Biochemist: The target is sulfopyruvate decarboxylase, or a portion of it: MEARLHRFSATKMLLEHLGDRPVVANLGPSTDELWHSGDRDRNFYTYGSMGLCSSIALGMALSTDEQVISLDGDGSLLMNMGTIGTIGREVPSNLIVVVWDNEQWAQTGYQASHTAFGTDLEQVARGCGIEKTATVRDEEELLSVFHQALDEEGPWFIVAKIQEEEYLPVSPVEPEMTLYRFRKSFGD

The starting design is a 91-residue minibinder: SSLEKFINIILFEIIAVPEFAQDHGKGVDVAARAIAETLAEQIKGMSEDEQKEVLEEIIDRLDDYIEDNDYDDDHAVSLLRDNLKEILEEI

The two are predicted to dock like this:
């Protein structure tokens, strides 16, 4: 079935439903779209993370009782699939990973990611011992699974199949201030 | 240089977890190791000489950061630096 998700509108939707939960966003479009959707002190933007987004979210989840949301990308995770193994090993009950996976546009003749040729990140997560997984293709499915994830102990690993998105203006690149605001939002 | 610009950006990304863990007093050792392991995995595509160069520069920057903040040896950022030193020695 063809994907009917757009990452920007889905990001806005998730923000409306996650309350004060901290979010870690992958570099590039994910960070830009989160910033444009609703800048918060509890948004941890990454700008150069080379596949660190979900590892940062994991580390934070291990250090707090609050639920932590990772908004990651298929390309970033494919660069460091070891992170998925670490999540399965550590079993962080308060971690929710959402992976924006754009294999659909690659299947139309553009540069293909590994996910377009048989790499199934949900099955990788399950193979790493993560039991709570889903693959979703529209906003209704994503919101339904996300609500389930918010109500359950994780880790949750949600693969969201997205359509190609148009360019948004870049968000400010402020890694030091991003960290300062994030830390301060937890009461210093 | 492109390496310097990269490190200027990611420094605050890799210290985020140990600083967060230190702030919460929970998961300090695991958080420091998790970030170090992730970084080591990310650089494995580089030659051994390049891996050493990246780790050495990050460690130098962490040493400066630790000194600037007057952190002691058991601070979570100091533990991250120590984990990276161990990884460097194994290359």
């Amino acid at each position: 079935m063809e994907a009917r998700l757009h990452r920007f509108s889905a990001t806005k939707m998730l923000l409306e439903h996650l309350g004060d939960r901290p979010v870690v966003a992958n570099l590039g479009p994910s960070t830009d779209e989160l910033w444009h959707s609703g800048d918060r002190d509890r948004n941890f933007y990454t700008y150069g993370s080379m596949g660190l987004c979900s590892s940062i979210a994991l580390g934070m989840a291990l250090s707090t009782d609050e639920q932590v949301i990772s908004l990651d990308g298929d390309g970033s995770l494919l660069m460091n699939m070891g992170t998925i193994g670490t999540i399965g090993r550590e079993v962080p009950s308060n971690l929710i990973v959402v992976v924006w996976d754009n294999e659909q546009w690659a299947q139309t003749g553009y540069q293909a990611s590994h996910t377009a040729f048989g790499t199934d990140l949900e099955q990788v997560a399950r193979g790493c011992g993560i039991e709570k997984t889903a693959t979703v293709r529209d906003e209704e499915e994503l919101l339904s699974v996300f609500h389930q994830a918010l109500d359950e102990e994780g880790p949750w690993f949600i693969v969201a199949k997205i359509q190609e998105e148009e360019y948004l203006p870049v968000s400010p690149v402020e890694p030091e201030m991003t960290l300062y605001r994030f830390r301060k939002s937890f009461g210093d | 240089s492109s390496l310097e610009k990269f490190i200027n950006i990611i420094l605050f990304e890799i210290i985020a977890v140990p600083e967060f863990a230190q702030d919460h007093g929970k998961g300090v050792d695991v958080a420091a190791r998790a970030i170090a392991e992730t970084l080591a995995e990310q650089i494995k595509g580089m030659s051994e000489d390049e891996q050493k160069e990246v780790l050495e520069e990050i460690i130098d920057r962490l040493d400066d950061y630790i000194e600037d903040n007057d952190y002691d040896d058991d601070h979570a950022v100091s533990l991250l630096r120590d984990n990276l030193k161990e990884i460097l020695e194994e290359i």

Where do they meet?

Structural biologist: The binder's first helix runs along target residues Phe44 to Met50, crosses Ile56 and Gly59, and reaches the target helix spanning Pro175 to Phe186. The following loop meets target Ser63 and Asp65, and the second helix lies by target Leu52, Ser55, Asn80 and Arg89. None of these binders has been made or assayed; structures and outcomes alike are computed. Each trial makes replacements in the best binder so far, the template.

Biochemist: The first trial changes phenylalanine 12 to lysine and glutamate 13 to aspartate. Phe12 rests against target Pro175, Glu176 and Leu179, while Glu13 hydrogen-bonds to the target backbone from Tyr47 to Ser49. True or false: this costs predicted binding.

Structural biologist: True, binding is predicted to fall. Lys12 forms a salt bridge with target Glu176 but leaves Leu179. Asp13 bonds to target Ser49 but misses the backbone, probably because it is shorter. This trial cannot separate their effects.

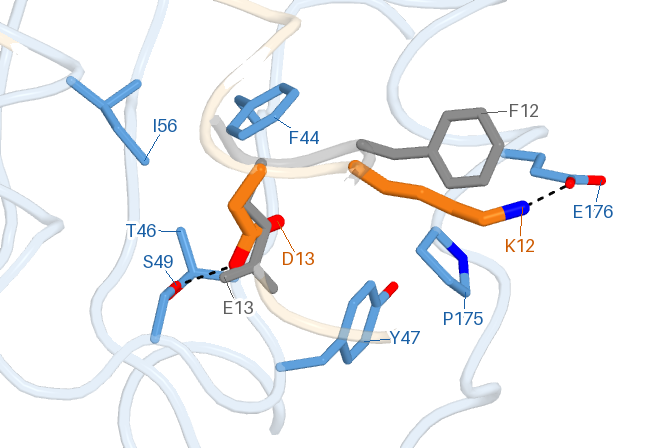
Phenylalanine 12 to lysine and glutamate 13 to aspartate, old side chains gray and new orange, with target residues including Ser49 and Glu176 in blue. Dashes in these pictures mark polar contacts in a single prediction; only those that persist from model to model count as bonds in the text.

Biochemist: At the same positions, do phenylalanine 12 to leucine and glutamate 13 to leucine sacrifice modelled binding strength?

Structural biologist: Yes, modelled strength drops. Leu12 keeps only target Glu176, and Leu13 lies against target Phe44, Thr46, Tyr47 and Leu179. That packing may not repay the lost hydrogen bonds and aromatic ring.

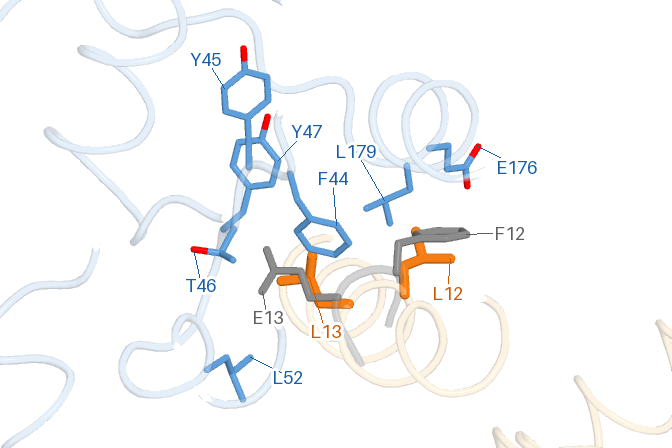
Phenylalanine 12 to leucine and glutamate 13 to leucine, with target Phe44, Tyr47 and Glu176.

Biochemist: Binder Ile9 touches target Tyr47, and Lys26 contacts target Ser63 and pairs with Asp65. Could isoleucine 9 to tryptophan with lysine 26 to tyrosine weaken the predicted interaction?

Structural biologist: Yes, it is expected to weaken greatly. Trp9 touches target Tyr47 and Gly48; Tyr26 meets target Leu62 and Ser63, without the salt bridge or its backbone hydrogen bond to Ser63. Those losses or tryptophan's bulk could be responsible.

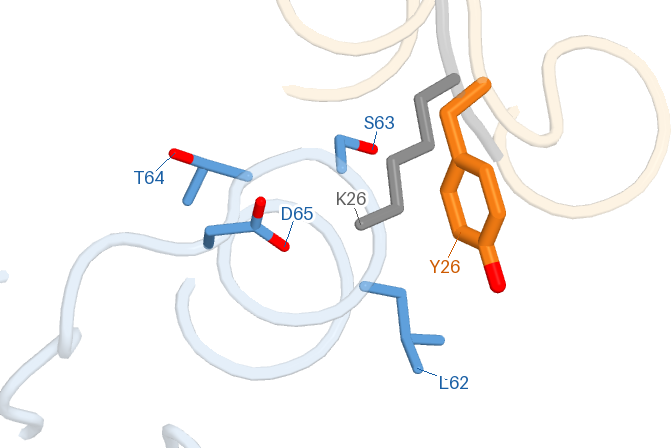
Lysine 26 to tyrosine, with target Leu62, Ser63 and Asp65.

Biochemist: Next come phenylalanine 12 to tyrosine and glutamine 42 to alanine. Gln42 hydrogen-bonds to the target backbone at Met50 and Met79. Is this variant predicted to hold on more tightly?

Structural biologist: Seemingly not; its computed grip stays similar. Tyr12 keeps the old ring's contacts, while Ala42 only grazes target Met50 and Asn80, suggesting the glutamine's bonds are dispensable.

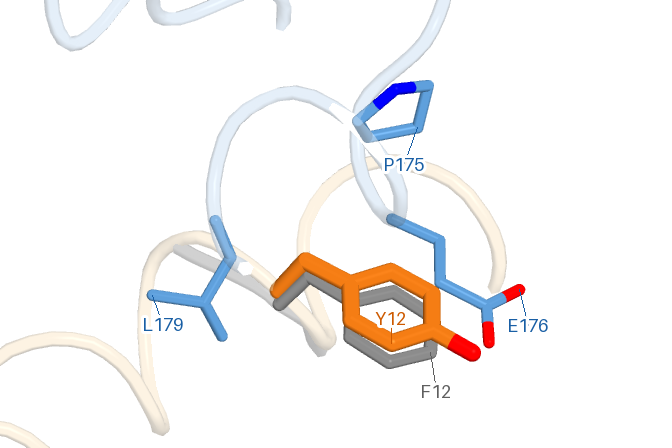
Phenylalanine 12 to tyrosine, with target Pro175, Glu176 and Leu179.

Biochemist: Binder Ile10 just brushes target Gly48 and Ser49. True or false: isoleucine 10 to leucine costs predicted binding.

Structural biologist: False; predicted binding is retained. Leu10 scarcely reaches target Leu52, so this looks like a mild swap at a lightly engaged position.

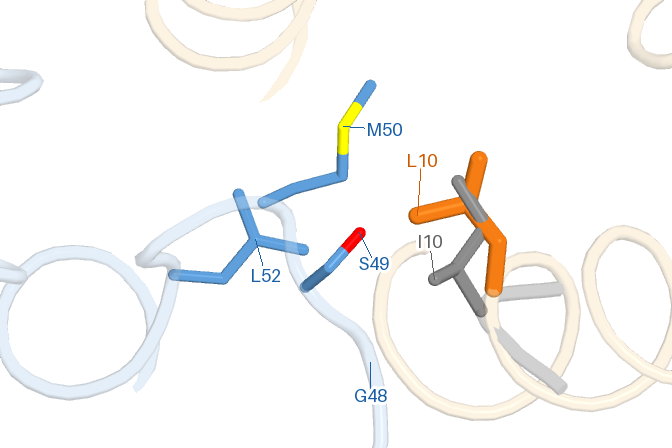
Isoleucine 10 to leucine, with target Gly48, Ser49 and Leu52.

Biochemist: Binder Thr38 touches target Leu52 and hydrogen-bonds to Ser55. Does threonine 38 to serine, together with glutamate 13 to phenylalanine at the target loop, sacrifice computed strength?

Structural biologist: No, computed strength is preserved. Ser38 bonds to target Ser55 and Asn80, and Phe13 nestles against target Phe44, Thr46, Tyr47 and Ile56. Aromatic packing may substitute for the glutamate's bonds, though the serine could also compensate.

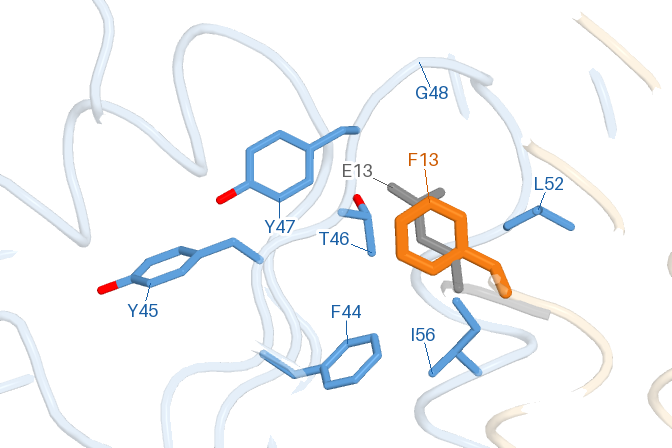
Glutamate 13 to phenylalanine, with target Phe44, Tyr47 and Ile56.

Biochemist: Besides bonding to the loop backbone, binder Glu13 leans on target Thr46 and Ser49. Could glutamate 13 to alanine alone weaken the modelled interaction?

Structural biologist: Yes, the predicted loss is large. Ala13 makes only glancing contacts. Apparently this position needs hydrogen bonds or substantial packing, and a methyl group supplies neither.

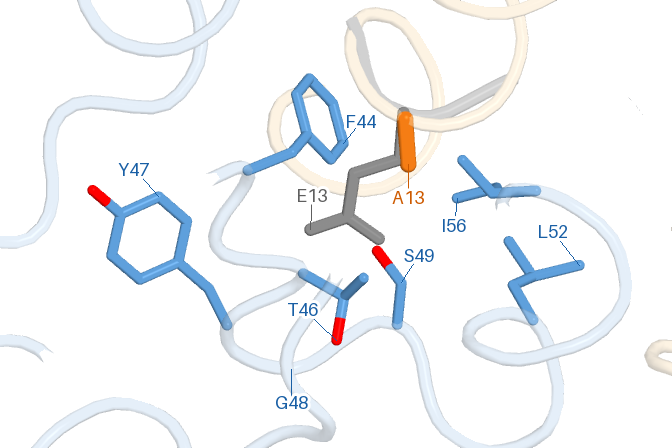
Glutamate 13 to alanine, with target Phe44, Thr46 and Ser49.

Biochemist: Now glutamate 13 to proline accompanies aspartate 23 to threonine. Asp23 forms a salt bridge with target Arg183. Is a tighter hold expected?

Structural biologist: Seemingly not; the modelled grip loosens sharply. Pro13 hardly reaches target Phe44 and Ile56, and Thr23 trades the salt bridge for contact with target Asp188. Both lose polar bonds, and proline may also strain the helix.

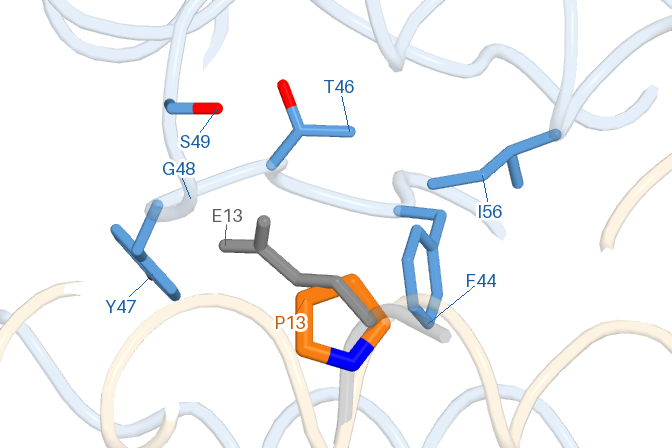
Glutamate 13 to proline, with target Phe44, Ser49 and Ile56.

Biochemist: Take lysine 26 to histidine and glutamine 42 to tyrosine, at the residues that engage target Asp65 and the Met50 and Met79 backbone. True or false: predicted binding suffers.

Structural biologist: True, some predicted binding is lost. His26 hydrogen-bonds to target Ser63 but lacks the salt bridge, and Tyr42 merely rests on target Met50. Since alanine is tolerated at binder position 42, the missing bridge is a plausible, unproven cause.

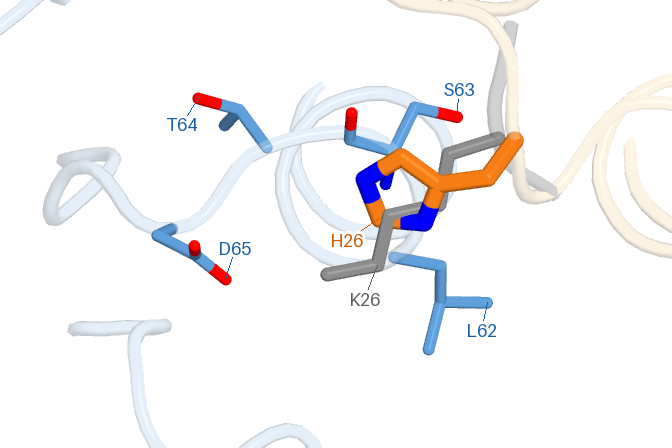
Lysine 26 to histidine, with target Ser63 and Asp65.

Biochemist: Binder Phe20 sits among target Met60, Ser63, Thr64, Phe182 and Phe186. Does phenylalanine 20 to tryptophan, with glutamine 42 to threonine, sacrifice modelled strength?

Structural biologist: Yes, a great deal in the prediction. Trp20 keeps those neighbours and adds a hydrogen bond to the target's Met60 backbone, while Thr42 makes little contact. The contacts don't explain so large a drop; perhaps the bigger ring fits poorly.

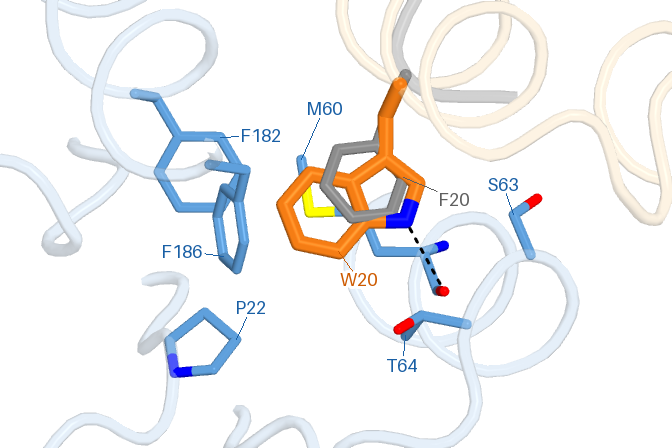
Phenylalanine 20 to tryptophan, with target Met60, Phe182 and Phe186.

Biochemist: Ala34, on the binder's second helix, has no consistent target contact. Could alanine 34 to valine weaken the predicted interaction?

Structural biologist: Unlikely; it is predicted to strengthen it. Val34 reaches target Leu58, probably burying nonpolar surface that alanine leaves uncovered. This variant becomes the template.

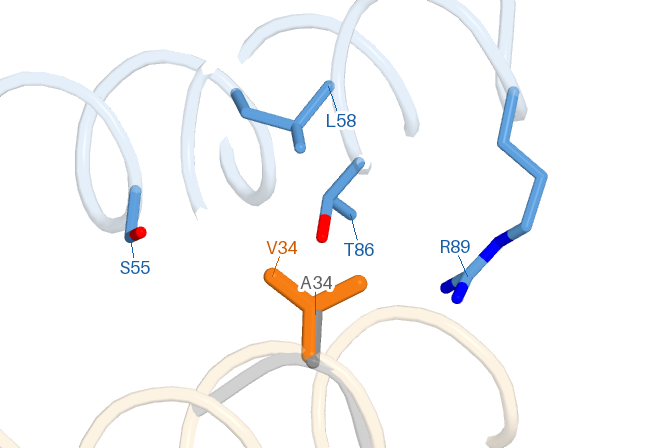
Alanine 34 to valine, with target Leu58 and Thr86.

Biochemist: Back to binder Phe12, beside target Glu176. With phenylalanine 12 to lysine alone, is the new template predicted to hold on more tightly?

Structural biologist: Seemingly not; its computed grip is similar. Lys12 forms a salt bridge with target Glu176, which may offset losing the ring. That hints that the aspartate matters more in the first trial, although the template differs.

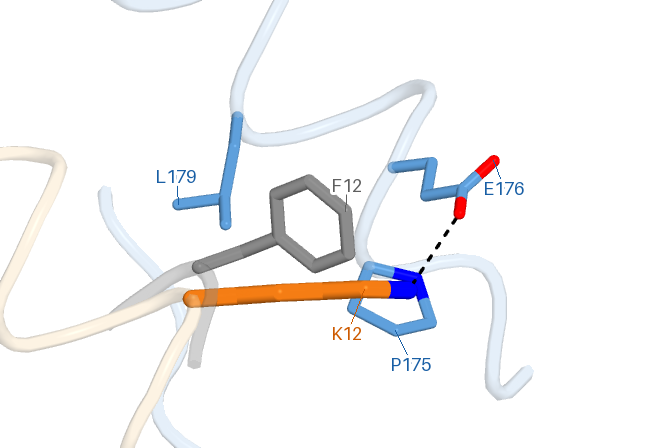
Phenylalanine 12 to lysine, with target Pro175, Glu176 and Leu179.

Biochemist: In this template, Thr38 contacts target Leu52 and Ser55, and Gln42 bonds to the target's Met50 backbone. True or false: threonine 38 to asparagine with glutamine 42 to leucine costs predicted binding.

Structural biologist: False; it gains predicted binding, and both replacements join the template. Asn38 hydrogen-bonds to target Ser55 and Thr86, and through its backbone to Asn80. Leu42 settles against target Leu52, Met79 and Asn80, and binder Val34 now also reaches target Thr86 and Glu90. Added bonds, nonpolar packing or both could account for the gain.

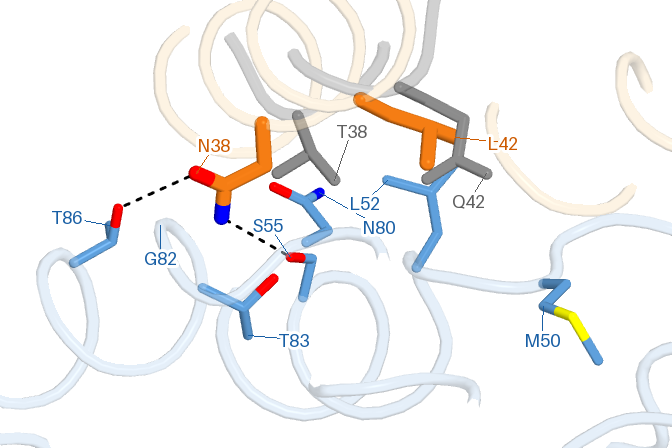
Threonine 38 to asparagine and glutamine 42 to leucine, with target Leu52, Ser55, Asn80 and Thr86.

Biochemist: Binder Ala31 now lies against target Gly59. Does alanine 31 to valine sacrifice computed strength?

Structural biologist: Yes, computed strength falls. Val31 still meets target Gly59, but binder Ile35 loses target Ile56. The branched side chain may prop the helices apart.

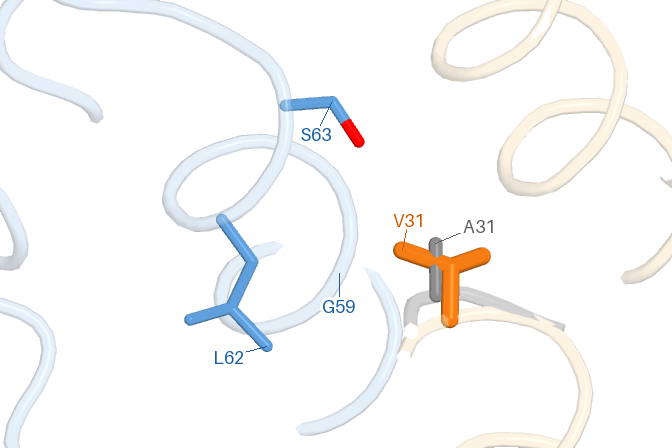
Alanine 31 to valine, with target Gly59, Leu62 and Ser63.

Biochemist: Gly27, in the binder's loop, skims target Leu62 and Ser63. Could glycine 27 to tryptophan weaken the modelled interaction?

Structural biologist: Yes, weakening is predicted. Trp27 finds almost nothing to touch, binder Lys26 loses its backbone bond to target Ser63, and binder Val30 and Ala31 lose packing. The loop may depend on glycine's flexibility.

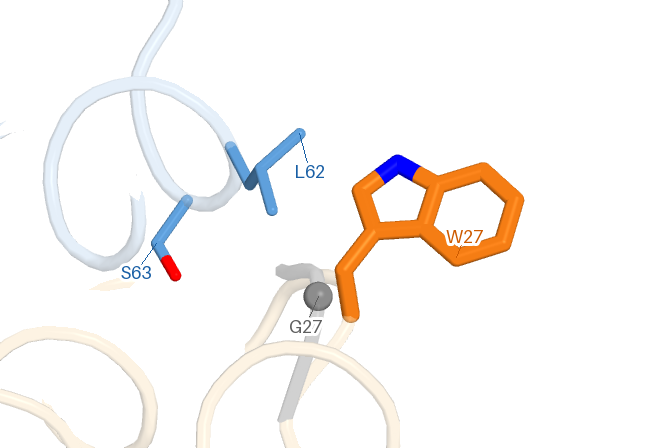
Glycine 27 to tryptophan, with target Leu62 and Ser63.

Biochemist: Binder Ile9 still touches target Tyr47, and Glu13 bonds to the target backbone from Tyr47 to Ser49. Do isoleucine 9 to glycine and glutamate 13 to aspartate give a tighter predicted hold?

Structural biologist: Seemingly not; the predicted grip stays about the same. Gly9 makes a backbone-to-backbone hydrogen bond with target Gly48, while Asp13 bonds to target Ser49 and the Tyr47 backbone. Together they may satisfy the loop much as glutamate does.

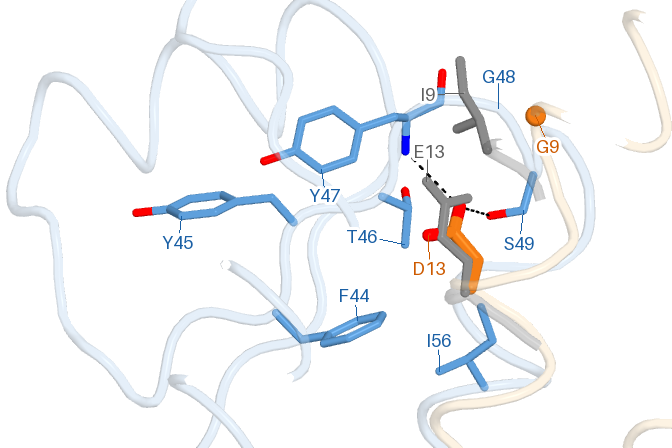
Isoleucine 9 to glycine and glutamate 13 to aspartate, with target Tyr47, Gly48 and Ser49.

Biochemist: Binder Val17 fits against target Ile56 and Gly59. True or false: valine 17 to isoleucine costs modelled binding.

Structural biologist: True, and the modelled loss is large. Ile17 keeps both contacts, but binder Ala31 and Ile35 lose theirs with that target helix. One extra carbon seems enough to wedge the binder's second helix away.

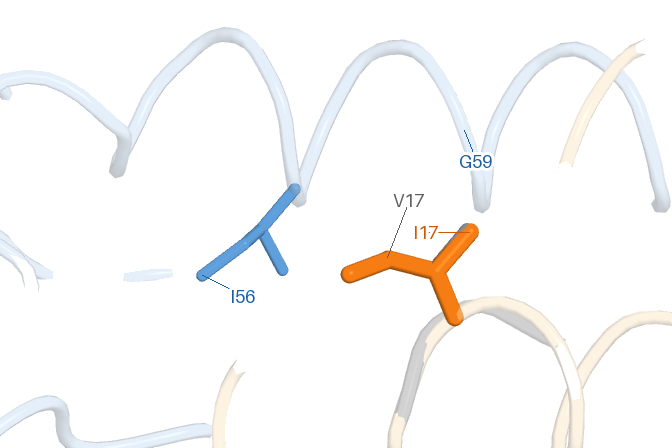
Valine 17 to isoleucine, with target Ile56 and Gly59.

Biochemist: Binder Asn38 bonds to target Ser55, Thr86 and Asn80. Does asparagine 38 to alanine sacrifice predicted strength?

Structural biologist: No, predicted strength is preserved, and the template keeps asparagine. Ala38 retains only the backbone bond to target Asn80. The side-chain bonds therefore look dispensable, suggesting that binder Leu42 supplies much of the pair's earlier gain.

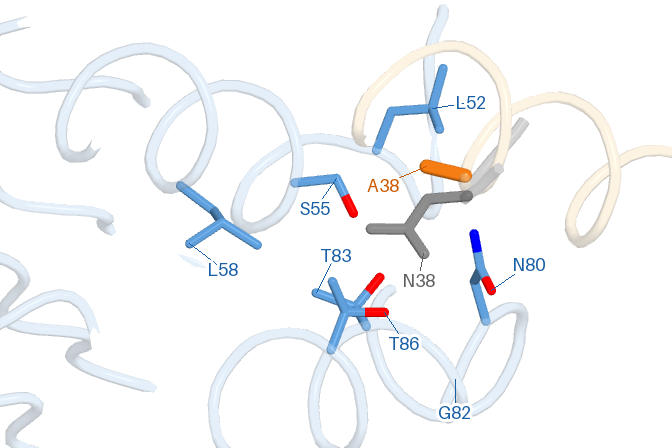
Asparagine 38 to alanine, with target Ser55, Asn80 and Thr86.

Biochemist: Which design comes out best overall?

Structural biologist: The one carrying alanine 34 to valine, threonine 38 to asparagine and glutamine 42 to leucine. It is predicted to bind better than the start, with a confidently modelled interface. Its sequence is: SSLEKFINIILFEIIAVPEFAQDHGKGVDVAARVIAENLAELIKGMSEDEQKEVLEEIIDRLDDYIEDNDYDDDHAVSLLRDNLKEILEEI

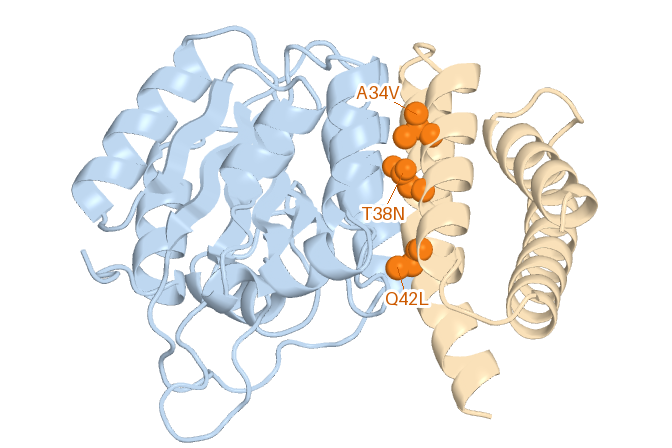
The final complex, target pale blue and binder pale orange, with side chains that differ from the start as orange spheres.

Biochemist: What does this target want from a binder?

Structural biologist: The predictions favor a binder residue 13 that engages the target's Phe44 to Ser49 stretch. Glutamate does so through hydrogen bonds; phenylalanine and aspartate each match it in one combination, whereas alanine fares far worse. They favor compact residues facing target Gly59, namely binder Val17 and Ala31, and moderate nonpolar ones where there is room: Val34 against target Leu58, and probably Leu42 against target Leu52 and Met79.

Paired replacements suggest, less firmly, keeping binder Phe20 in its largely nonpolar pocket, Lys26 opposite target Asp65, and Asp23 opposite target Arg183. Binder positions 10, 12 and 38 tolerate some variation. The predictions argue against extra bulk at binder positions 17 and 31, a large residue in place of Gly27, and probably proline within the first helix.